# Substitutions in a minibinder against a Thermoplasma ArsR-related regulator

Target, an ArsR-related transcription regulator from Thermoplasma (possibly one domain of it): MSHYISIMESSCKVIKLRSPDLSDYEDREKIVESLASKVRLAILDLMVEYGEVCTCELVPALGLSQPTITIHLSKLYEAGIIEKREVKKFTFYHINPRYSGIVESVLRLR

Starting minibinder, 87 residues: SEAGEEALFFALMELKNALVRRGKRNGNERLRRYAEQASKMLADVEEDDSEERRILVELAKHAENMSEEELEELFKAMKAYIEAKKQ

Modelled complex:
């Protein structure tokens, strides 16, 4: 008894942290993953600088094909990071105001 | 669709971009407000083949190098042109 108690007292006591439900983080994971691209960060930086951008402006600015840019915009849009509006036959994108704080904080990282 | 079909539309986009950047860089609230108006005016652009349109399009190519006063004058000229075409 005494030796057994002494062994337990010398052991690391397990103080249990709460058990998070990982499903609570799925939406946040998608948001953070959408930011994990130098192309998408550059797109967002242009939106911070100009307020809104047209897909047609991103092609020459980034030197990427329109299909490639469309894929990147789709990833940001599906994560809810950017919103769009149609003006005539053109699509304009801007940062969803809900996320402007985190986007600008990430863009300030050096 | 035709040559120059959207030239005024792109000119207004270019002017909007210059107004946004200059308004931010210099802290000029008037330029910021003009940029917002320019953005809203994009839906109102109607293209034609007039000399006035060609002049506005050509001037807009130089917007990044314009003074704040020149940007304001170009904005007012483009606004007046677009509003007149809504007749």
């Amino acid at each position: 008894m005494s030796h057994y108690i002494s062994i337990m007292e010398s052991s690391c006591k397990v103080i249990k942290l709460r058990s998070p439900d990982l499903s609570d983080y799925e939406d946040r994971e998608k948001i953070v993953e959408s930011l994990a691209s130098k192309v998408r960060l550059a797109i967002l930086d242009l939106m911070v600088e100009y307020g809104e951008v047209c897909t047609c402006e991103l092609v020459p600015a980034l030197g990427l094909s329109q299909p490639t840019i469309t894929i990147h915009l789709s990833k940001l849009y599906e994560a809810g990071i950017i919103e769009k509006r149609e003006v005539k036959k053109f699509t304009f994108y801007h940062i969803n105001p809900r996320y402007s704080g985190i986007v600008e904080s990430v863009l300030r990282l050096r | 669709s035709e040559a120059g079909e959207e030239a005024l539309f792109f000119a207004l986009m270019e002017l909007k971009n210059a107004l946004v950047r200059r308004g931010k860089r210099n802290g000029n609230e008037r330029l910021r407000r003009y940029a917002e108006q320019a953005s809203k005016m994009l839906a109102d652009v109607e293209e034609d083949d007039s000399e006035e349109r060609r002049i506005l399009v050509e001037l807009a190519k130089h917007a990044e190098n314009m003074s704040e006063e020149e940007l304001e004058e170009l904005f007012k000229a483009m606004k007046a042109y677009i509003e007149a075409k809504k007749q």

All structures and binding effects described here were computed, not measured.

The target site had two neighboring patches. One surrounded Tyr50 with the acidic Glu49, Glu52 and Glu57, near Cys54 and Cys56. The other, two strands and their connecting loop, mixed the nonpolar Val87, Phe90 and Phe92 with the basic Arg85, Lys88 and Lys89. The binder's first helix spanned both patches, and its second lay against the strands.

## Glu5Lys/Leu42Tyr

With Glu5Lys/Leu42Tyr applied, predicted binding was enhanced. In the binder's second helix, tyrosine kept leucine's contact with target Phe92, perhaps benefiting from the pairing of two rings. Binder loop position 5 had no lasting contact either way, while binder Arg21 gained a hydrogen bond to target Tyr50. Neither substitution was tested alone, and the variant became the parent sequence.

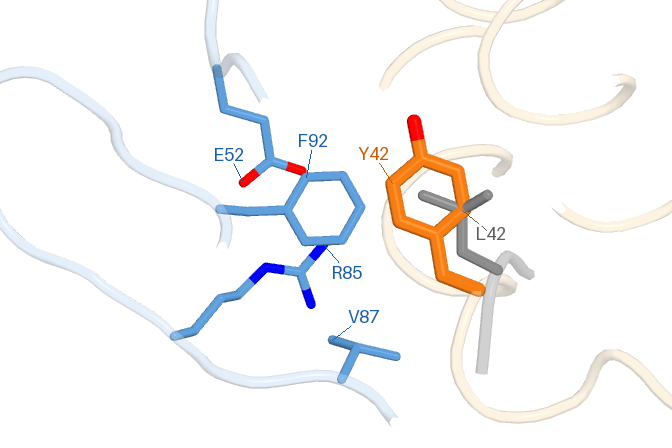
Leu42Tyr (old side chain gray, new orange) beside target Glu52, Arg85, Val87 and Phe92 (blue). The close-ups each come from a single predicted structure, whose polar contacts are dashed; some don't hold up in repeat predictions, and the text doesn't count them.

## Lys16Thr/Ser39Tyr

Variant Lys16Thr/Ser39Tyr had far lower predicted affinity than the parent sequence and was dropped. Binder Lys16, in the first helix, had hydrogen-bonded to the backbone of target Tyr50 and Glu52, and binder Ser39 had shared a backbone hydrogen bond with target Arg85. The variant could not be placed reliably. Threonine may have been too short, or tyrosine too bulky.

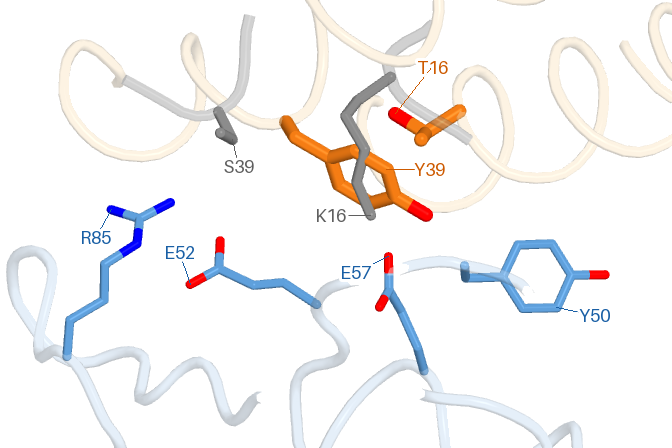
Ser39Tyr and Lys16Thr with target Tyr50, Glu52, Glu57 and Arg85.

## Glu6Tyr/Glu14Arg

Carrying Glu6Tyr/Glu14Arg, the binder was predicted to bind better than the parent sequence. Its loop residue 6 exchanged a salt bridge with target Lys89 for packing against that lysine, and still touched target Phe90. A ring plausibly covered these side chains better, although binder position 14, without steady contacts in either form, may also have contributed. Both substitutions were kept.

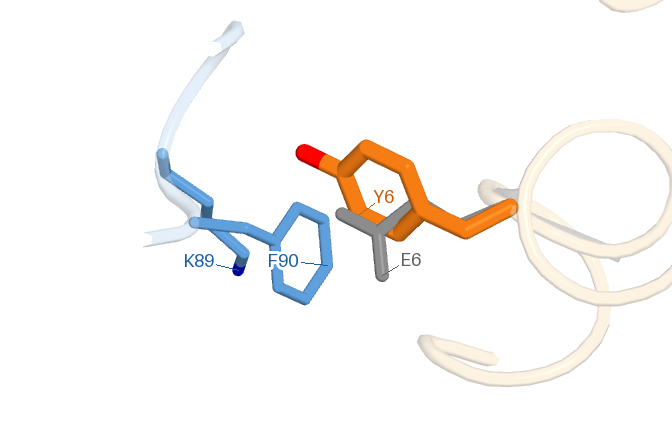
Glu6Tyr with target Lys89 and Phe90.

## Tyr6Phe

With Tyr6Phe applied, modelled binding was about the same. Phenylalanine rested against target Lys89 and Phe90 as tyrosine had, suggesting that the hydroxyl added little. The parent sequence retained Tyr6.

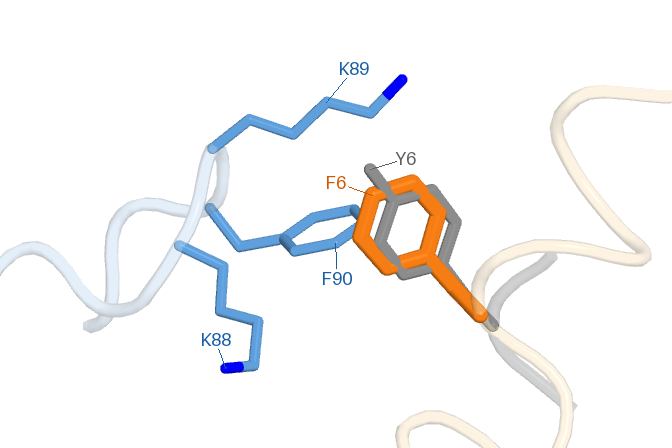
Tyr6Phe with target Lys88, Lys89 and Phe90.

## Asn17Leu/Arg21Pro

For Asn17Leu/Arg21Pro, computed affinity fell far below that of the parent sequence. Both original binder residues had touched target Tyr50, with Asn17 also hydrogen-bonding to target Glu57 and Arg21 forming a salt bridge with target Glu49. No dependable binding arrangement emerged. Leucine cannot make that hydrogen bond, and proline probably disturbed the first helix. Neither was kept.

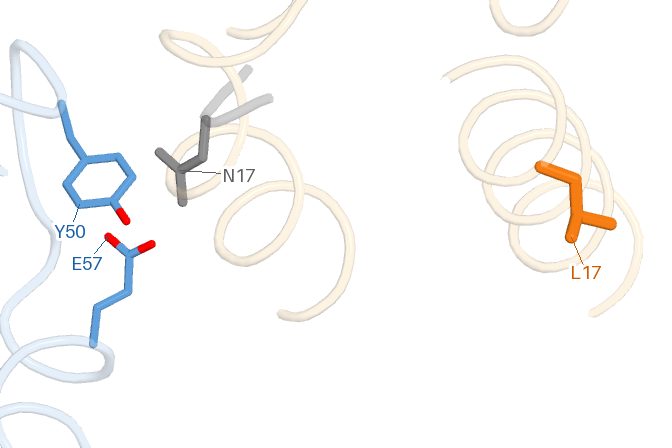
Asn17Leu, overlaid on the parent's pose, with target Tyr50 and Glu57.

## Tyr42Gln

Carrying Tyr42Gln, the binder was expected to bind far worse than the parent sequence. Glutamine hydrogen-bonded to target Arg85 but gave up target Phe92, and binder Ser39 lost its backbone hydrogen bond with that same arginine. This single substitution suggested that a new polar contact could not replace packing against the phenylalanine. Tyrosine stayed.

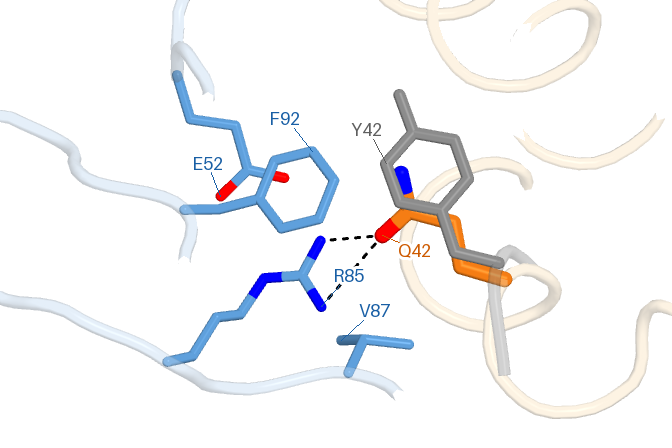
Tyr42Gln with target Glu52, Arg85, Val87 and Phe92.

## Tyr6Phe/Phe9Leu/Met13Ile/Ala43Leu

With Tyr6Phe/Phe9Leu/Met13Ile/Ala43Leu applied, predicted binding was sharply reduced. In the binder's first helix, Leu9 kept target Val87 and Phe90 but lost Lys88 and Phe92, while Ile13 kept target Phe92 but lost Cys54 and Glu57. Added packing, from binder Phe6 to target Lys88 and from binder Tyr42 and Leu43 to target Val87, did not compensate. Since Tyr6Phe alone had been neutral, shorter reach at positions 9 and 13 was a plausible cause. The variant was discarded.

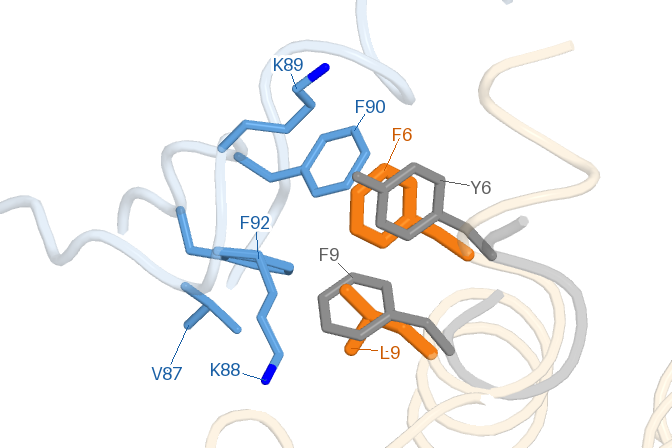
Phe9Leu and Tyr6Phe with target Val87, Lys88, Lys89, Phe90 and Phe92.

## Val20Leu/Tyr42Ser

Variant Val20Leu/Tyr42Ser showed much lower computed affinity than the parent sequence and was set aside. Binder Leu20 met target Tyr50 as valine had. Binder Ser42, however, lost target Phe92 and only grazed Arg85, Val87 and Lys88. Binder Ser39 gained a hydrogen bond to target Arg85, and binder Met13 parted from target Glu57. Lost packing at position 42 again seemed the likeliest explanation.

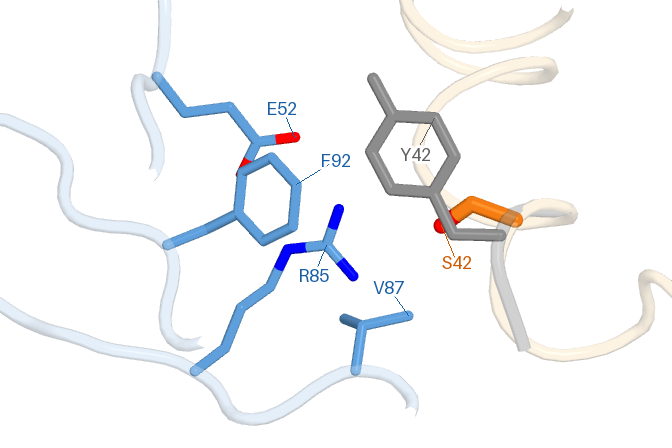
Tyr42Ser with target Glu52, Arg85, Val87 and Phe92.

## Asn17Lys/Val45Met

Carrying Asn17Lys/Val45Met, the binder was modelled as binding far worse than the parent sequence. Its Lys17 stayed against target Tyr50 and replaced the hydrogen bond to target Glu57 with a salt bridge. Yet backbone hydrogen bonds disappeared between binder position 45 and target Lys88, binder Lys24 and target Glu49, and binder Lys16 and target Tyr50 and Glu52. Lys16 paired with the charge of that last glutamate instead. The new salt bridges apparently did not offset these losses, and the variant was dropped.

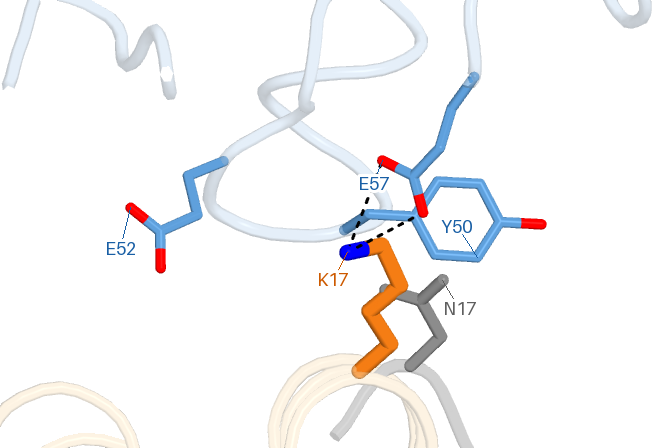
Asn17Lys with target Tyr50, Glu52 and Glu57.

## Glu2Ser/Phe9His/Phe10Trp/Val45Ala

With Glu2Ser/Phe9His/Phe10Trp/Val45Ala applied, expected binding was greatly reduced. Binder position 2 lost its salt bridge with target Lys89, binder His9 lost target Val87 and Phe92, and binder Trp10 moved from target Phe90 to Cys56. Binder Ala45 preserved the backbone hydrogen bond to target Lys88. Poorer coverage of the nonpolar strand surface may have been responsible. None of the four was kept.

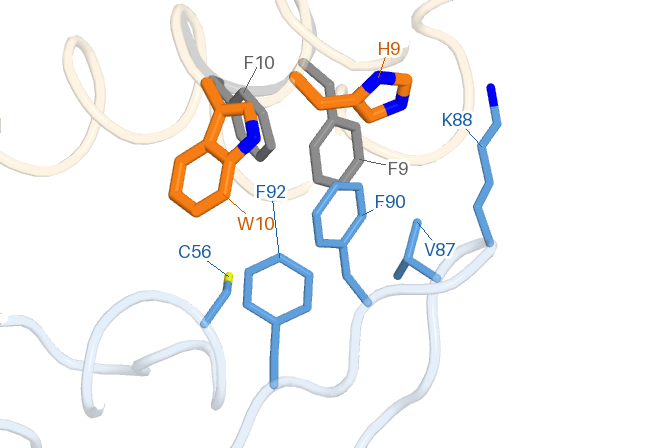
Phe9His and Phe10Trp with target Cys56, Val87, Lys88, Phe90 and Phe92.

## Glu2Met/Tyr6Arg/Arg21Ser/Tyr42Gln

Variant Glu2Met/Tyr6Arg/Arg21Ser/Tyr42Gln had far lower predicted affinity than the parent sequence and was rejected. Its placement was too uncertain to assign contacts. It removed the salt-bridge partners of target Lys89 and Glu49 and the tyrosines that met target Phe90 and Phe92. Tyr42Gln had been very costly alone, so the other substitutions could not be judged.

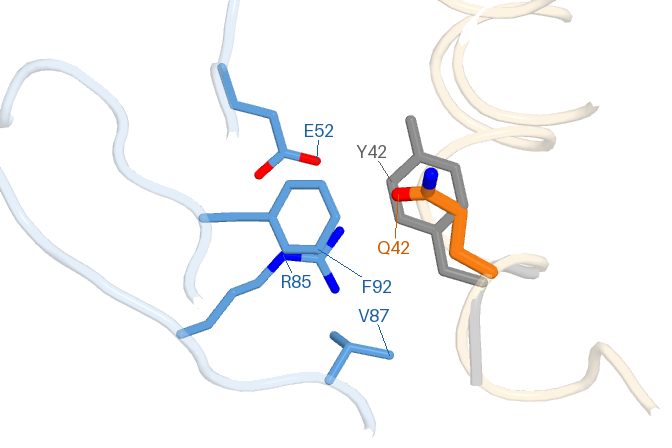
Tyr42Gln, overlaid on the parent's pose, with target Glu52, Arg85, Val87 and Phe92.

## Tyr6Leu/Lys16Ser

Carrying Tyr6Leu/Lys16Ser, the binder was predicted to bind much worse than the parent sequence, and no trustworthy complex emerged. It lacked both the ring that had lain against target Lys89 and Phe90 and the lysine that had reached the backbone of target Tyr50 and Glu52. As with threonine, a short residue at position 16 was suspect, though untested alone. The parent sequence stood.

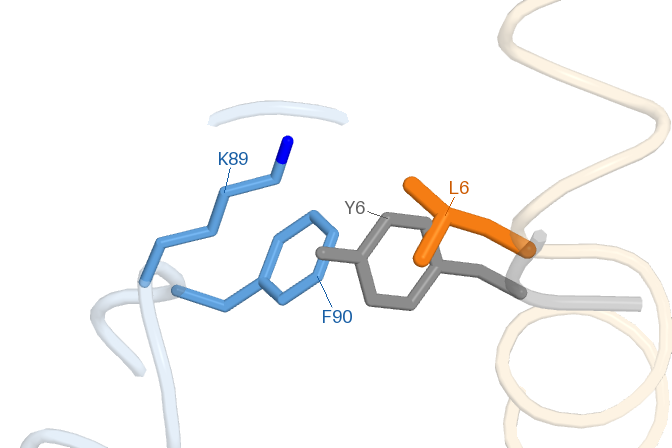
Tyr6Leu with target Lys89 and Phe90.

## Ala7Pro/Lys16Arg/Arg21Ile/Lys76Leu

With Ala7Pro/Lys16Arg/Arg21Ile/Lys76Leu applied, computed binding was enhanced. Binder Arg16, still long and positive, kept the hydrogen bond to the backbone of target Tyr50, though not Glu52. Binder Ile21 gave up the salt bridge with target Glu49 and nestled against that residue and target Tyr50, suggesting that nonpolar contact could serve here.

Binder positions 7 and 76 made no steady target contact before or after. Elsewhere, binder Phe10 gained target Cys56, binder Phe9 lost target Val87, and binder Glu2 lost its salt bridge with target Lys89. The gain could not be assigned to any one substitution, and all four were carried forward.

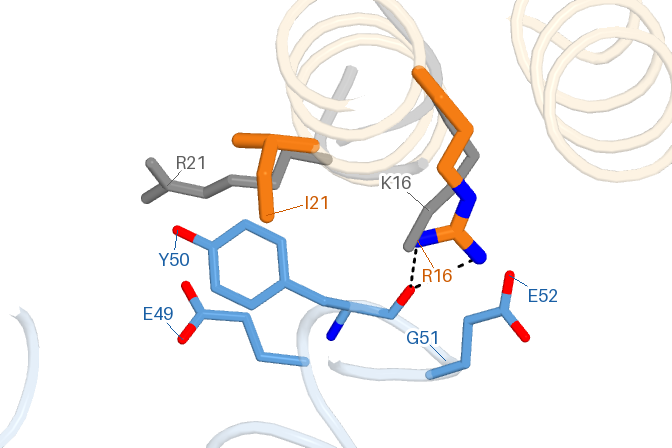
Arg21Ile and Lys16Arg with target Glu49, Tyr50, Gly51 and Glu52.

## Ser39Glu/Tyr42Trp

For Ser39Glu/Tyr42Trp, modelled affinity was far lower than for the parent sequence. Binder Glu39 kept the backbone hydrogen bond with target Arg85 but brought a negative charge close to target Glu52. Binder Trp42 kept target Phe92 and added Val87. Repulsion was the more evident explanation, though tryptophan's bulk could not be excluded. Both were dropped.

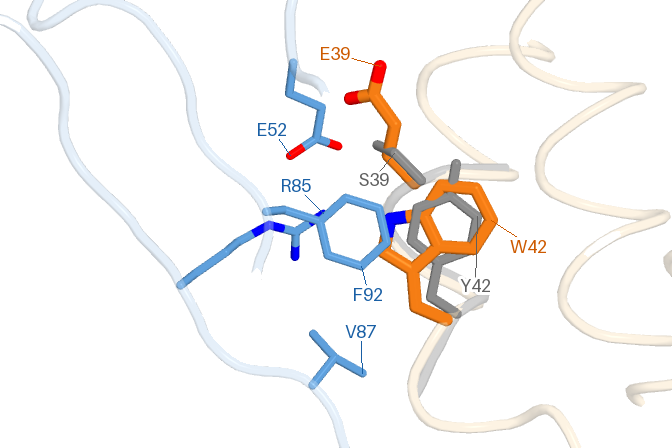
Tyr42Trp and Ser39Glu with target Glu52, Arg85, Val87 and Phe92.

## Glu46Ile

Carrying Glu46Ile, the binder was expected to bind much like the parent sequence. Neither side chain at this loop position engaged the target consistently, and glutamate was retained.

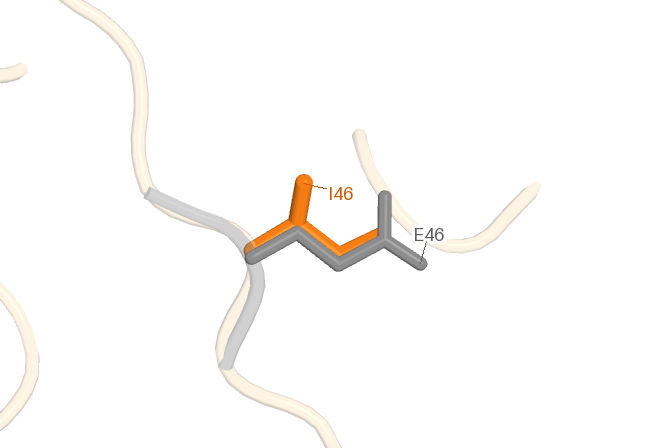
Glu46Ile, with no target residue near enough to draw.

## Ile55Arg

With Ile55Arg applied, predicted binding was enhanced, and the variant became the parent sequence. This position in the binder's third helix had no persistent target contact in either form, so the contacts did not explain the gain.

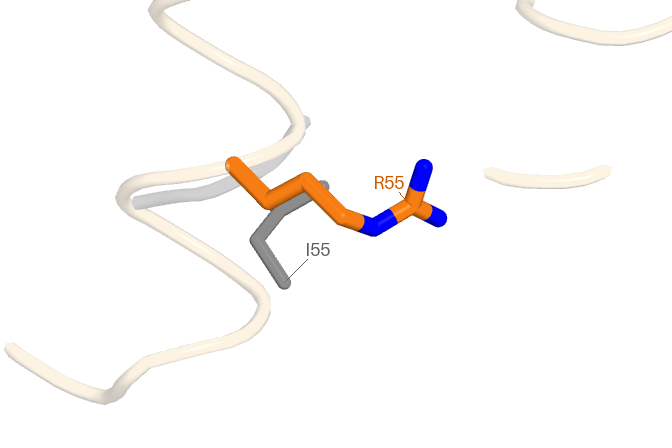
Ile55Arg, with no target residue close enough to show.

## Val20Ile/Tyr42Leu/Ala43Glu/Leu76Glu

Variant Val20Ile/Tyr42Leu/Ala43Glu/Leu76Glu had much lower computed affinity than the parent sequence and was discarded. Binder Ile20 and Leu42 still met target Tyr50 and Phe92, respectively, and binder position 76 remained without steady contacts. Binder Glu43 added a salt bridge with target Arg85 and contact with Val87. However, binder Arg16 shifted from target Tyr50 to Glu52, binder Met13 lost target Cys56, and binder Ser39 lost its backbone hydrogen bond with target Arg85. These shifts, or the missing ring at position 42, may have outweighed the additions.

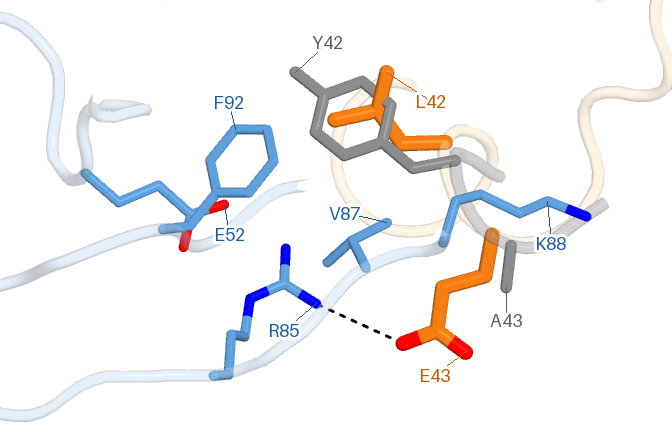
Tyr42Leu and Ala43Glu with target Glu52, Arg85, Val87, Lys88 and Phe92.

## The resulting design

The best design overall was the Ile55Arg variant: SEAGKYPLFFALMRLRNALVIRGKRNGNERLRRYAEQASKMYADVEEDDSEERRRLVELAKHAENMSEEELEELFLAMKAYIEAKKQ

It carried Glu5Lys/Glu6Tyr/Ala7Pro/Glu14Arg/Lys16Arg/Arg21Ile/Leu42Tyr/Ile55Arg/Lys76Leu and was predicted to bind far better than the starting design, with a confidently modelled interface.

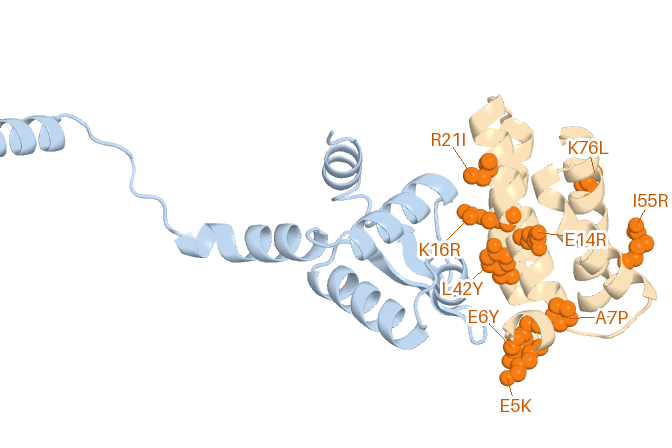
The whole final complex, with the target pale blue, the binder pale orange and side chains that differ from the start as orange spheres.

## What this target wants from a binder

Over target Phe90 and Phe92, the predictions favored large aromatic or nonpolar binder residues: tyrosine or phenylalanine at 6, phenylalanines at 9 and 10, and tyrosine at 42. Binder Met13 linked this patch to target Cys54, Cys56 and Glu57.

Around target Tyr50, they favored long, positive hydrogen-bond donors at binder positions 16 and 24 to reach the target backbone, asparagine at 17 for target Glu57, and nonpolar packing from valine at 20 and isoleucine at 21. Binder Ser39, Ala43 and Val45 supplied backbone hydrogen bonds with target Arg85 and Lys88. Arginine at binder position 55 was also preferred, for reasons unexplained.

The clearest thing to avoid was replacing the binder's ring at 42 with a polar side chain that abandoned target Phe92. On the weaker evidence of combined substitutions, the predictions also disfavored short residues at binder position 16, reduced reach at 9 and 13, proline at 21 and negative charge at 39. Extra salt bridges did not rescue variants that lost backbone hydrogen bonds.